# Side-chain replacements in a minibinder against a Bacillus helicase

The target is a helicase from Bacillus manliponensis, possibly just one domain of it.

Target sequence: MENDFTSYASLDLVEHFDFVTIDLQRKFFVVHIVEVKTDKILLKVFINYDEDDVRIEGDTAHYETMDIACLIESLKVTAKLCIENDLCNDEELETFLRS

Starting minibinder, 94 residues: QNIEEALKKIEKVLEKFIDDEDDIDEDDEEFEEIIIIIIRLLGRYIRFNGFFRFRFKRGDKEIEMRFAPSPDLNYATVEIGGRKFDITVPLANQ

Structure prediction before any mutation:
């Protein structure tokens, strides 16, 4: 007879942000929003930082307006960090944020 | 920070609410504490890396929290059972 309840917790990355292009000379960024379970690119986000111009390709119907706004702000903060700290690729960015 | 210790603290608090998500209150100090812990764990791994889902399961019951952290990790929107909570996070030096 099993007498105890089994419980557990998990913290899962559901979508990850892949900075596939970091161009500090142009201050231009391309980010892929990737669904972890399928490796499917859900969105492509293009940032022209100095123009405060963000363009999104993909099906945004699955996102509430606030979620898209949070995404855009997060990516813009990360782009700013790359510019301010001369981070030229995703690997350097990741190392910087973990330091 | 030991991830195992952090998860145990989260589990202890969530066992209080697993049978009744309606008891979760944005002003509940224990709830806010575990959300801050989760966000700080996320800040080490996902500030530029994505959106997260936290699941806690016991028997047939499950609490699922979806996280949309702010860009500077000063707050996060957390969704539980269709309810949304905005949690302010004290600044972390990491």
């Amino acid at each position: 007879m099993e007498n105890d309840f089994t419980s557990y917790a998990s913290l899962d990355l559901v979508e990850h942000f892949d900075f596939v292009t970091i161009d500090l000379q142009r201050k231009f960024f391309v980010v892929h929003i990737v669904e972890v379970k399928t490796d499917k690119i859900l969105l492509k986000v293009f940032i022209n930082y100095d123009e405060d111009d963000v363009r999104i390709e993909g099906d945004t119907a699955h996102y509430e307006t606030m979620d898209i706004a949070c995404l855009i702000e997060s990516l813009k903060v990360t782009a700013k960090l790359c510019i301010e700290n001369d981070l030229c690729n995703d690997e350097e960015l990741e190392t910087f944020l973990r330091s | 920070q030991n991830i195992e210790e952090a998860l145990k603290k989260i589990e202890k608090v969530l066992e209080k609410f697993i049978d009744d998500e309606d008891d979760i209150d944005e002003d509940d100090e224990e709830f806010e504490e575990i959300i801050i812990i989760i966000i700080r764990l996320l800040g080490r791994y996902i500030r530029f890396n994505g959106f997260f889902r936290f699941r806690f399961k016991r028997g047939d019951k499950e609490i699922e929290m979806r996280f949309a952290p702010s860009p500077d990790l000063n707050y996060a929107t957390v969704e539980i059972g269709g309810r949304k909570f905005d949690i302010t996070v004290p600044l972390a030096n990491q």

The target's site combines a strand, S7 to F17, with a neighbouring surface of helices and loops that includes M66, V77 and L97. The binder's first strand pairs with the target strand through backbone hydrogen bonds. All structures and outcomes here are computed rather than measured, and real binding may differ.

## F48Y

The binder's loop residue F48 rests against target L97. What does F48Y do to binding?

Predicted binding is about unchanged, so F48 stays. Tyrosine keeps the same contact, and its hydroxyl seems to add little.

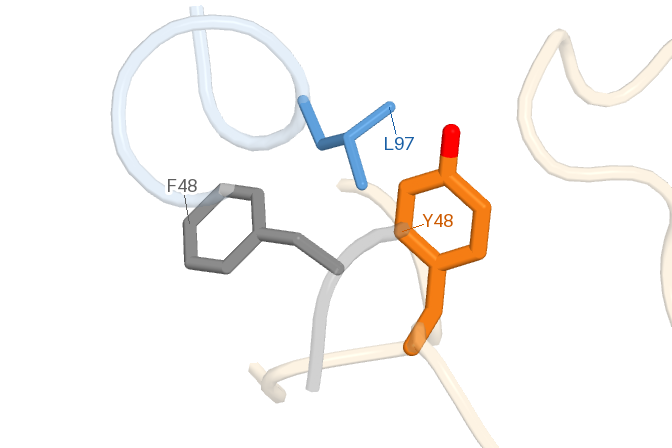
F48Y beside target L97, with the old side chain gray, the new one orange and target residues blue. These views use one predicted model apiece and draw its polar contacts as dashes; the text goes by what most predictions agree on, which may be fewer bonds.

## L42F, F56Y and A68E

In the binder, helix residue L42 touches target L11, strand residue F56 touches target S7, and loop residue A68 has no steady partner. Does replacing all three leave binding better or worse?

Worse, by prediction, and the candidate is dropped. It cannot be placed reliably on the target, so contacts cannot identify a culprit.

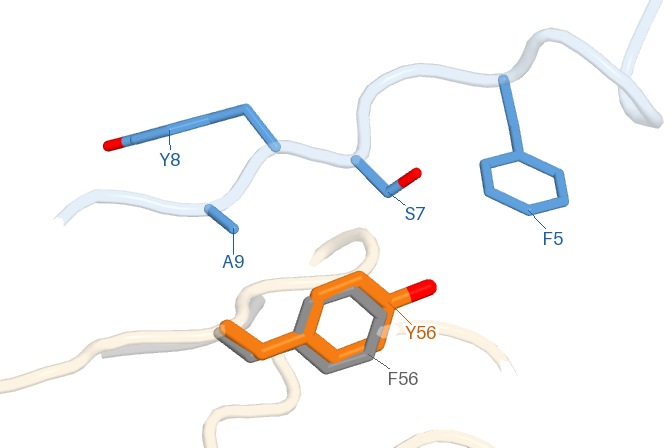
F56Y with target F5, S7, Y8 and A9.

## R47I

The binder's loop residue R47 only grazes target L97. Is it true that R47I would impair recognition?

Yes, recognition is predicted to suffer, and R47 stays. No dependable bound arrangement emerges, though a branched, oily side chain may suit this loop poorly.

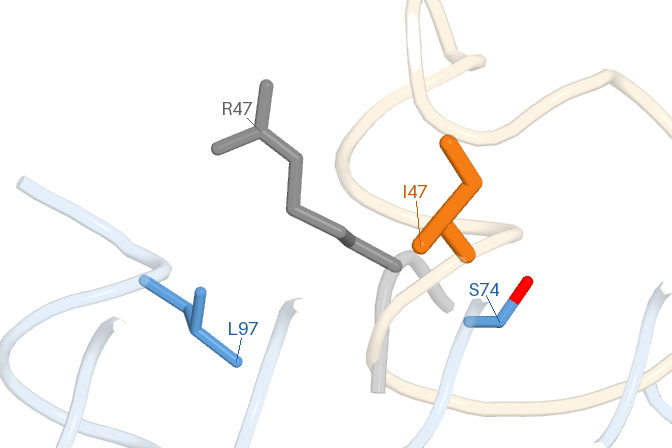
R47I with target S74 and L97.

## F51I

On the binder's first strand, F51 makes backbone hydrogen bonds with target V14 and E15 and leans on target F17 and L71. Could you say whether F51I is favourable?

Yes, it is predicted to be favourable, and it is carried forward. Isoleucine keeps the backbone bonds and nestles among target V14, E15, F17, T65 and M66. Its branched shape favours strands and may fit this junction better than a ring. Elsewhere, binder P71 gains target L81 and binder Y75 bonds to the backbone of target S74, while binder F48 loses its packing against target L97.

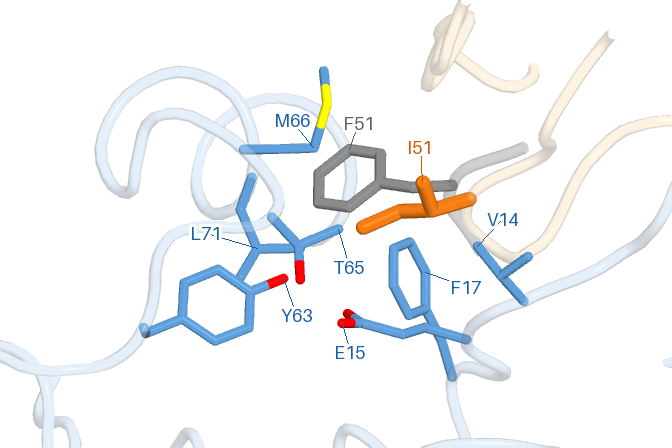
F51I among target V14, E15, F17, T65, M66 and L71.

## E11Q, R47S and R53Q

The binder's helix residue E11 hydrogen-bonds to target S7, its R47 now lies against target L97, and its strand residue R53 forms a salt bridge with target D12. Should you expect these replacements to change binding?

Predicted binding stays about level, and none is kept. The first two contacts fade, and Q53 loses the salt bridge but retains the backbone pairing. Removing positive charge near target K37 may offset those losses.

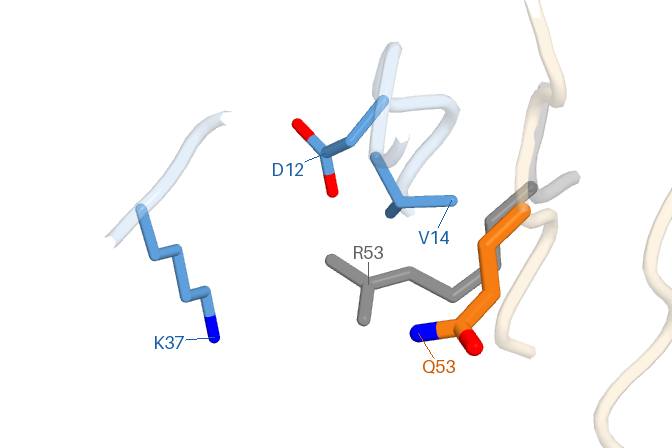
R53Q with target D12, V14 and K37.

## N49Q

The binder's loop residue N49 hydrogen-bonds to the backbone of target F17 and touches target L97. What consequence does N49Q have?

Essentially none is predicted, so N49 remains. The longer glutamine reaches target T78 with a hydrogen bond but gives up the side-chain bond to target F17, plausibly an even trade.

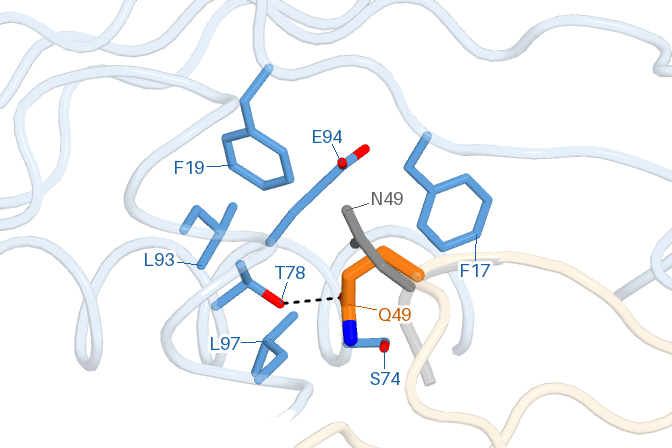
N49Q with target F17, T78 and L97.

## P71K

The binder's loop residue P71 sits against target V77, T78 and L81. Does P71K bind better or worse than the best design so far?

Better, in the prediction, and K71 is adopted. Lysine merely brushes target V77, so its own contacts do not explain the gain. Removing the rigid proline may let the binder settle differently: binder I3 now meets target L11, and binder L7 meets target A9 and S10, although some other packing is lost.

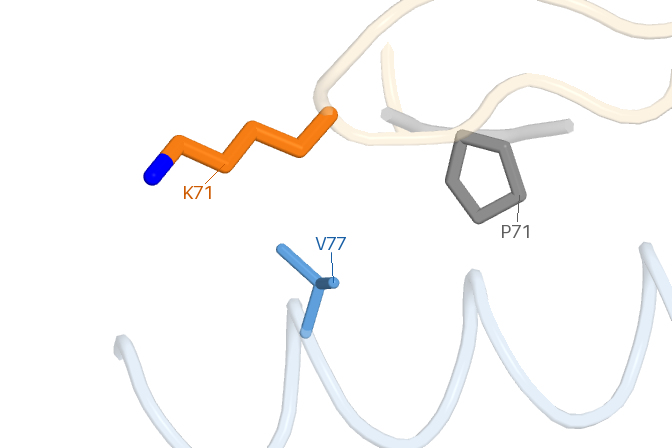
P71K beside target V77.

## E11R

Binder E11 now touches target Y8 and A9 and hydrogen-bonds to the latter's backbone. Would reversing its charge with E11R impair recognition?

No, modelled recognition holds steady, and E11 stays. Arginine keeps both neighbours and bonds to target S7 instead, suggesting that either charge is tolerated.

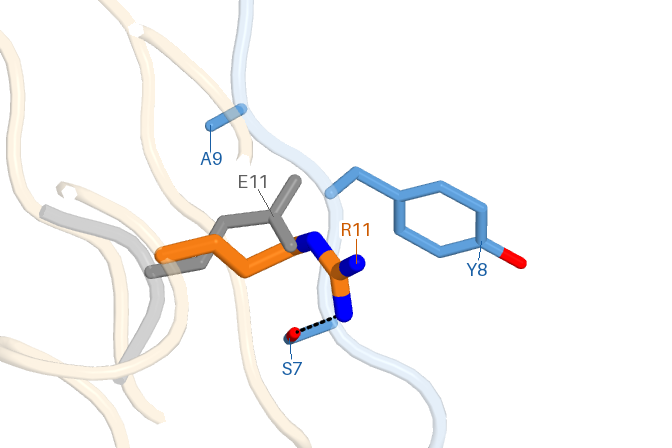
E11R with target S7, Y8 and A9.

## F52L

The binder's strand residue F52 covers target L11, D12 and L13. Is F52L a favourable replacement?

No, it is predicted to be unfavourable and is set aside. Leucine reaches both target leucines but loses target D12, and the binder's first helix loses contacts with target A9 and S10. The broader ring probably fills this space better.

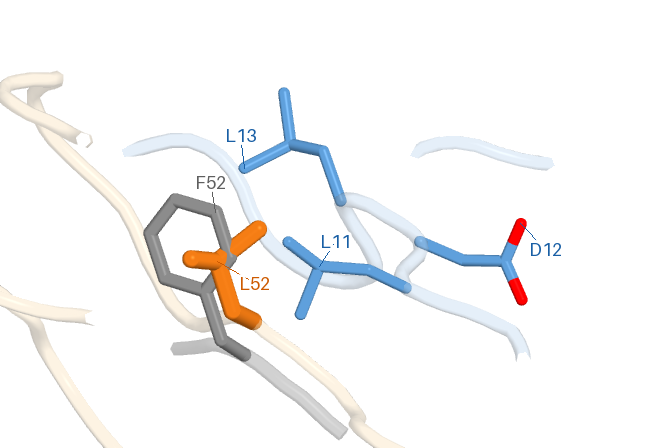
F52L with target L11, D12 and L13.

## G50I

G50, on the binder's first strand, lightly contacts target L13, E15, H16 and F17. Should G50I leave binding intact or change it?

Predicted binding changes greatly for the worse, so G50 stays. The candidate has no reliable placement to inspect. Possibly there is no room for a side chain, or the backbone needs a bend that glycine allows.

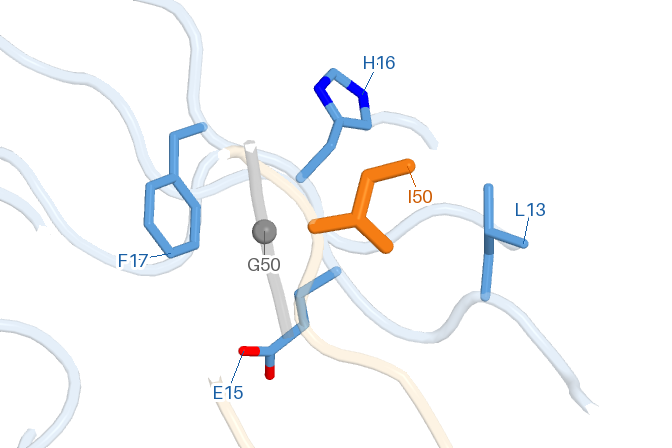
G50I with target L13, E15, H16 and F17.

## P69L, Y75E and D86V

The binder's loop residue P69 skims target S74. On its third and fourth strands, Y75 contacts target M66, D67 and C70, and D86 contacts target M66. What follows from replacing all three?

Predicted binding becomes much weaker, and the candidate is discarded. L69 still skims target S74, but E75 and V86 have no steady partners. Trading a ring for a negative charge near target D67 may hurt, though no replacement is tested alone.

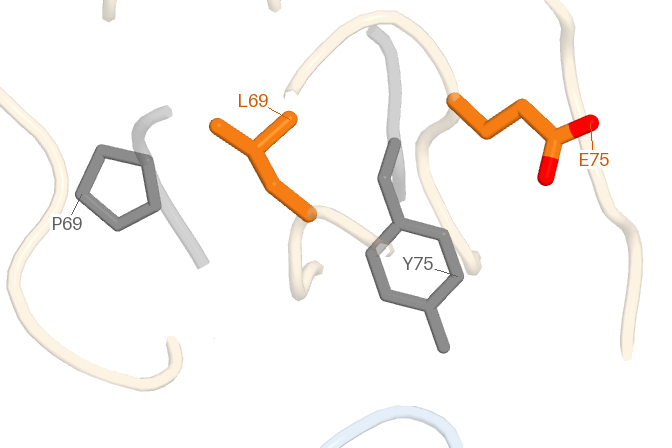
Y75E and P69L, with no target residue close enough to draw.

## E11R, F48P and K57E

Binder E11 touches target Y8 and A9, binder F48 lies loosely near target F17, L97 and their neighbours, and binder K57 pairs its backbone with target Y8. Is binding better or worse with these replacements?

It is predicted to be better, and all three carry forward. R11 bonds to target S7, P48 makes only light contact, and E57 keeps the strand pairing. Binder A68 and E79 gain target M66 and T65, respectively. Proline may steady the loop, but the credit cannot be assigned; E11R alone was neutral.

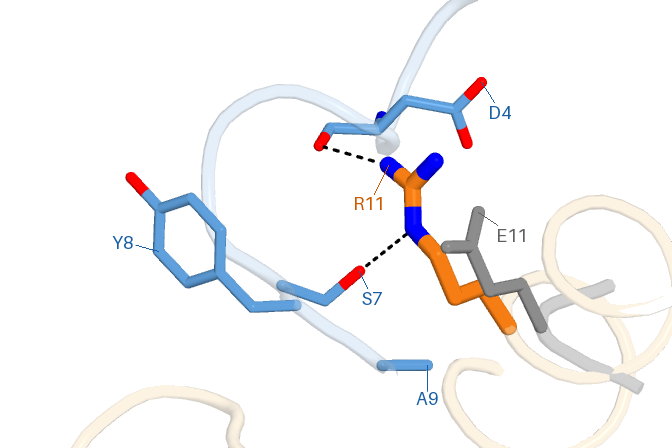
E11R with target D4, S7, Y8 and A9.

## R53Y

Binder R53 forms a salt bridge with target D12 and lies across target V14. R53Y would impair recognition: true or false?

True, according to the prediction, and R53 stays. Tyrosine keeps the backbone pairing and target V14 but loses the salt bridge, while binder L7 loses target A9 and S10. Glutamine also lacked the bridge in a neutral combination, so the ring's bulk may contribute.

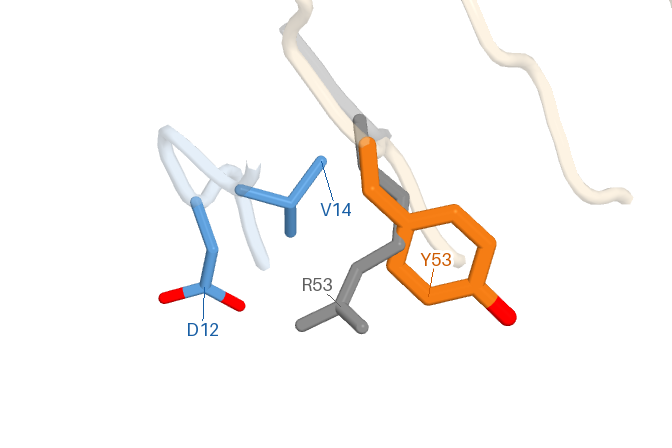
R53Y with target D12 and V14.

## P48N

Binder P48 has only glancing contact with target F17 and L97. Would you call P48N favourable?

No, it is predicted to be strongly unfavourable, and P48 remains. Asparagine meets target L13, while binder L7 and A68 lose their packing. Proline probably matters through loop shape, although aromatic residues also served here in earlier designs.

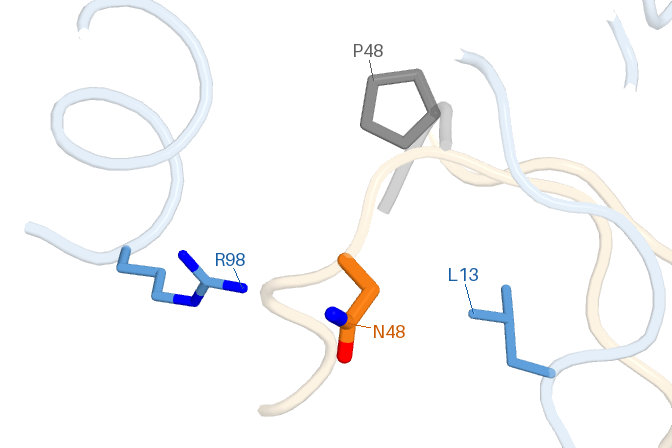
P48N with target L13 and R98.

## F67Y

F67, on the binder's second strand, presses against target L11. Should you expect F67Y to alter binding?

Yes, computed binding worsens, so F67 stays. Tyrosine holds no steady contact, and binder A68 loses target M66. The polar hydroxyl may be unwelcome in this oily spot.

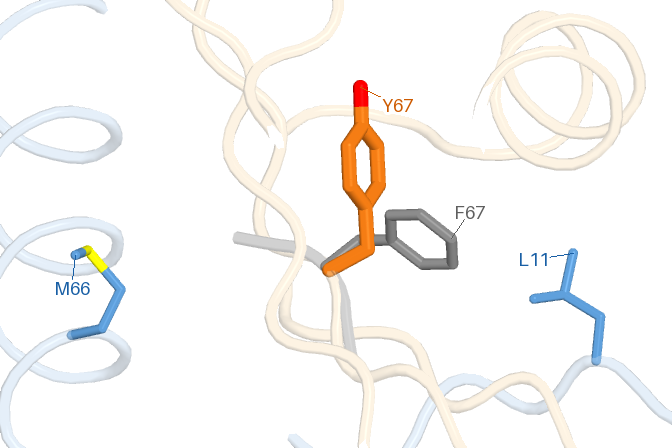
F67Y with target L11 and M66.

## R47S

Binder R47 now hydrogen-bonds to the backbone of target L97, near the like-charged target R98. How does R47S affect binding?

Predicted binding weakens, and R47 is retained. Serine loses the bond and scarcely reaches target L97, while packing against target A9, T65 and M66 disappears. Arginine's reach may matter in this setting, since R47S was tolerated earlier alongside other replacements.

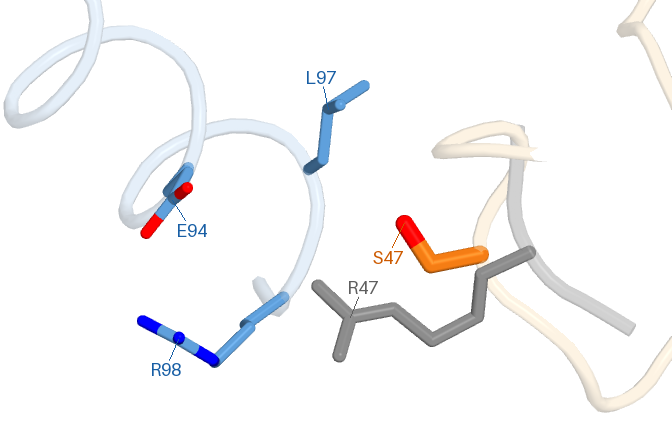
R47S with target E94, L97 and R98.

## E11R, F48P, F51I, K57E and P71K together

The best design overall carries these five replacements. It is predicted to bind far better than the start, with a confidently modelled interface.

Final sequence: QNIEEALKKIRKVLEKFIDDEDDIDEDDEEFEEIIIIIIRLLGRYIRPNGIFRFRFERGDKEIEMRFAPSKDLNYATVEIGGRKFDITVPLANQ

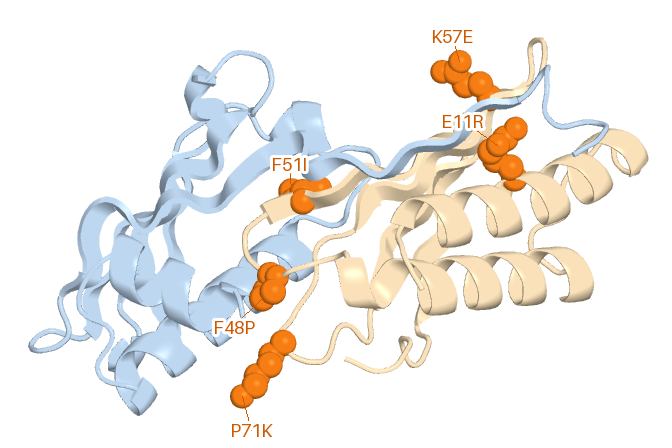
The final complex, with the target pale blue, the binder pale orange and side chains that differ from the start as orange spheres.

The predictions favour a binder whose residues 49 to 57 pair along the target strand, with glycine at 50, branched isoleucine at 51, an aromatic ring at 52 and arginine rather than tyrosine at 53. Hydrophobic binder residues I3, L7, L42, F54 and F67 cover target A9 to L11. In the binder's loops, the favoured combination has arginine at 47, proline at 48 and lysine rather than proline at 71, while helix position 11 accepts several long polar side chains.

The predictions argue against bulk at binder position 50, leucine at 52, a hydroxyl on the ring at 67, asparagine at 48, isoleucine or serine at 47, and the combined replacement that strips binder Y75 and D86 away from target M66.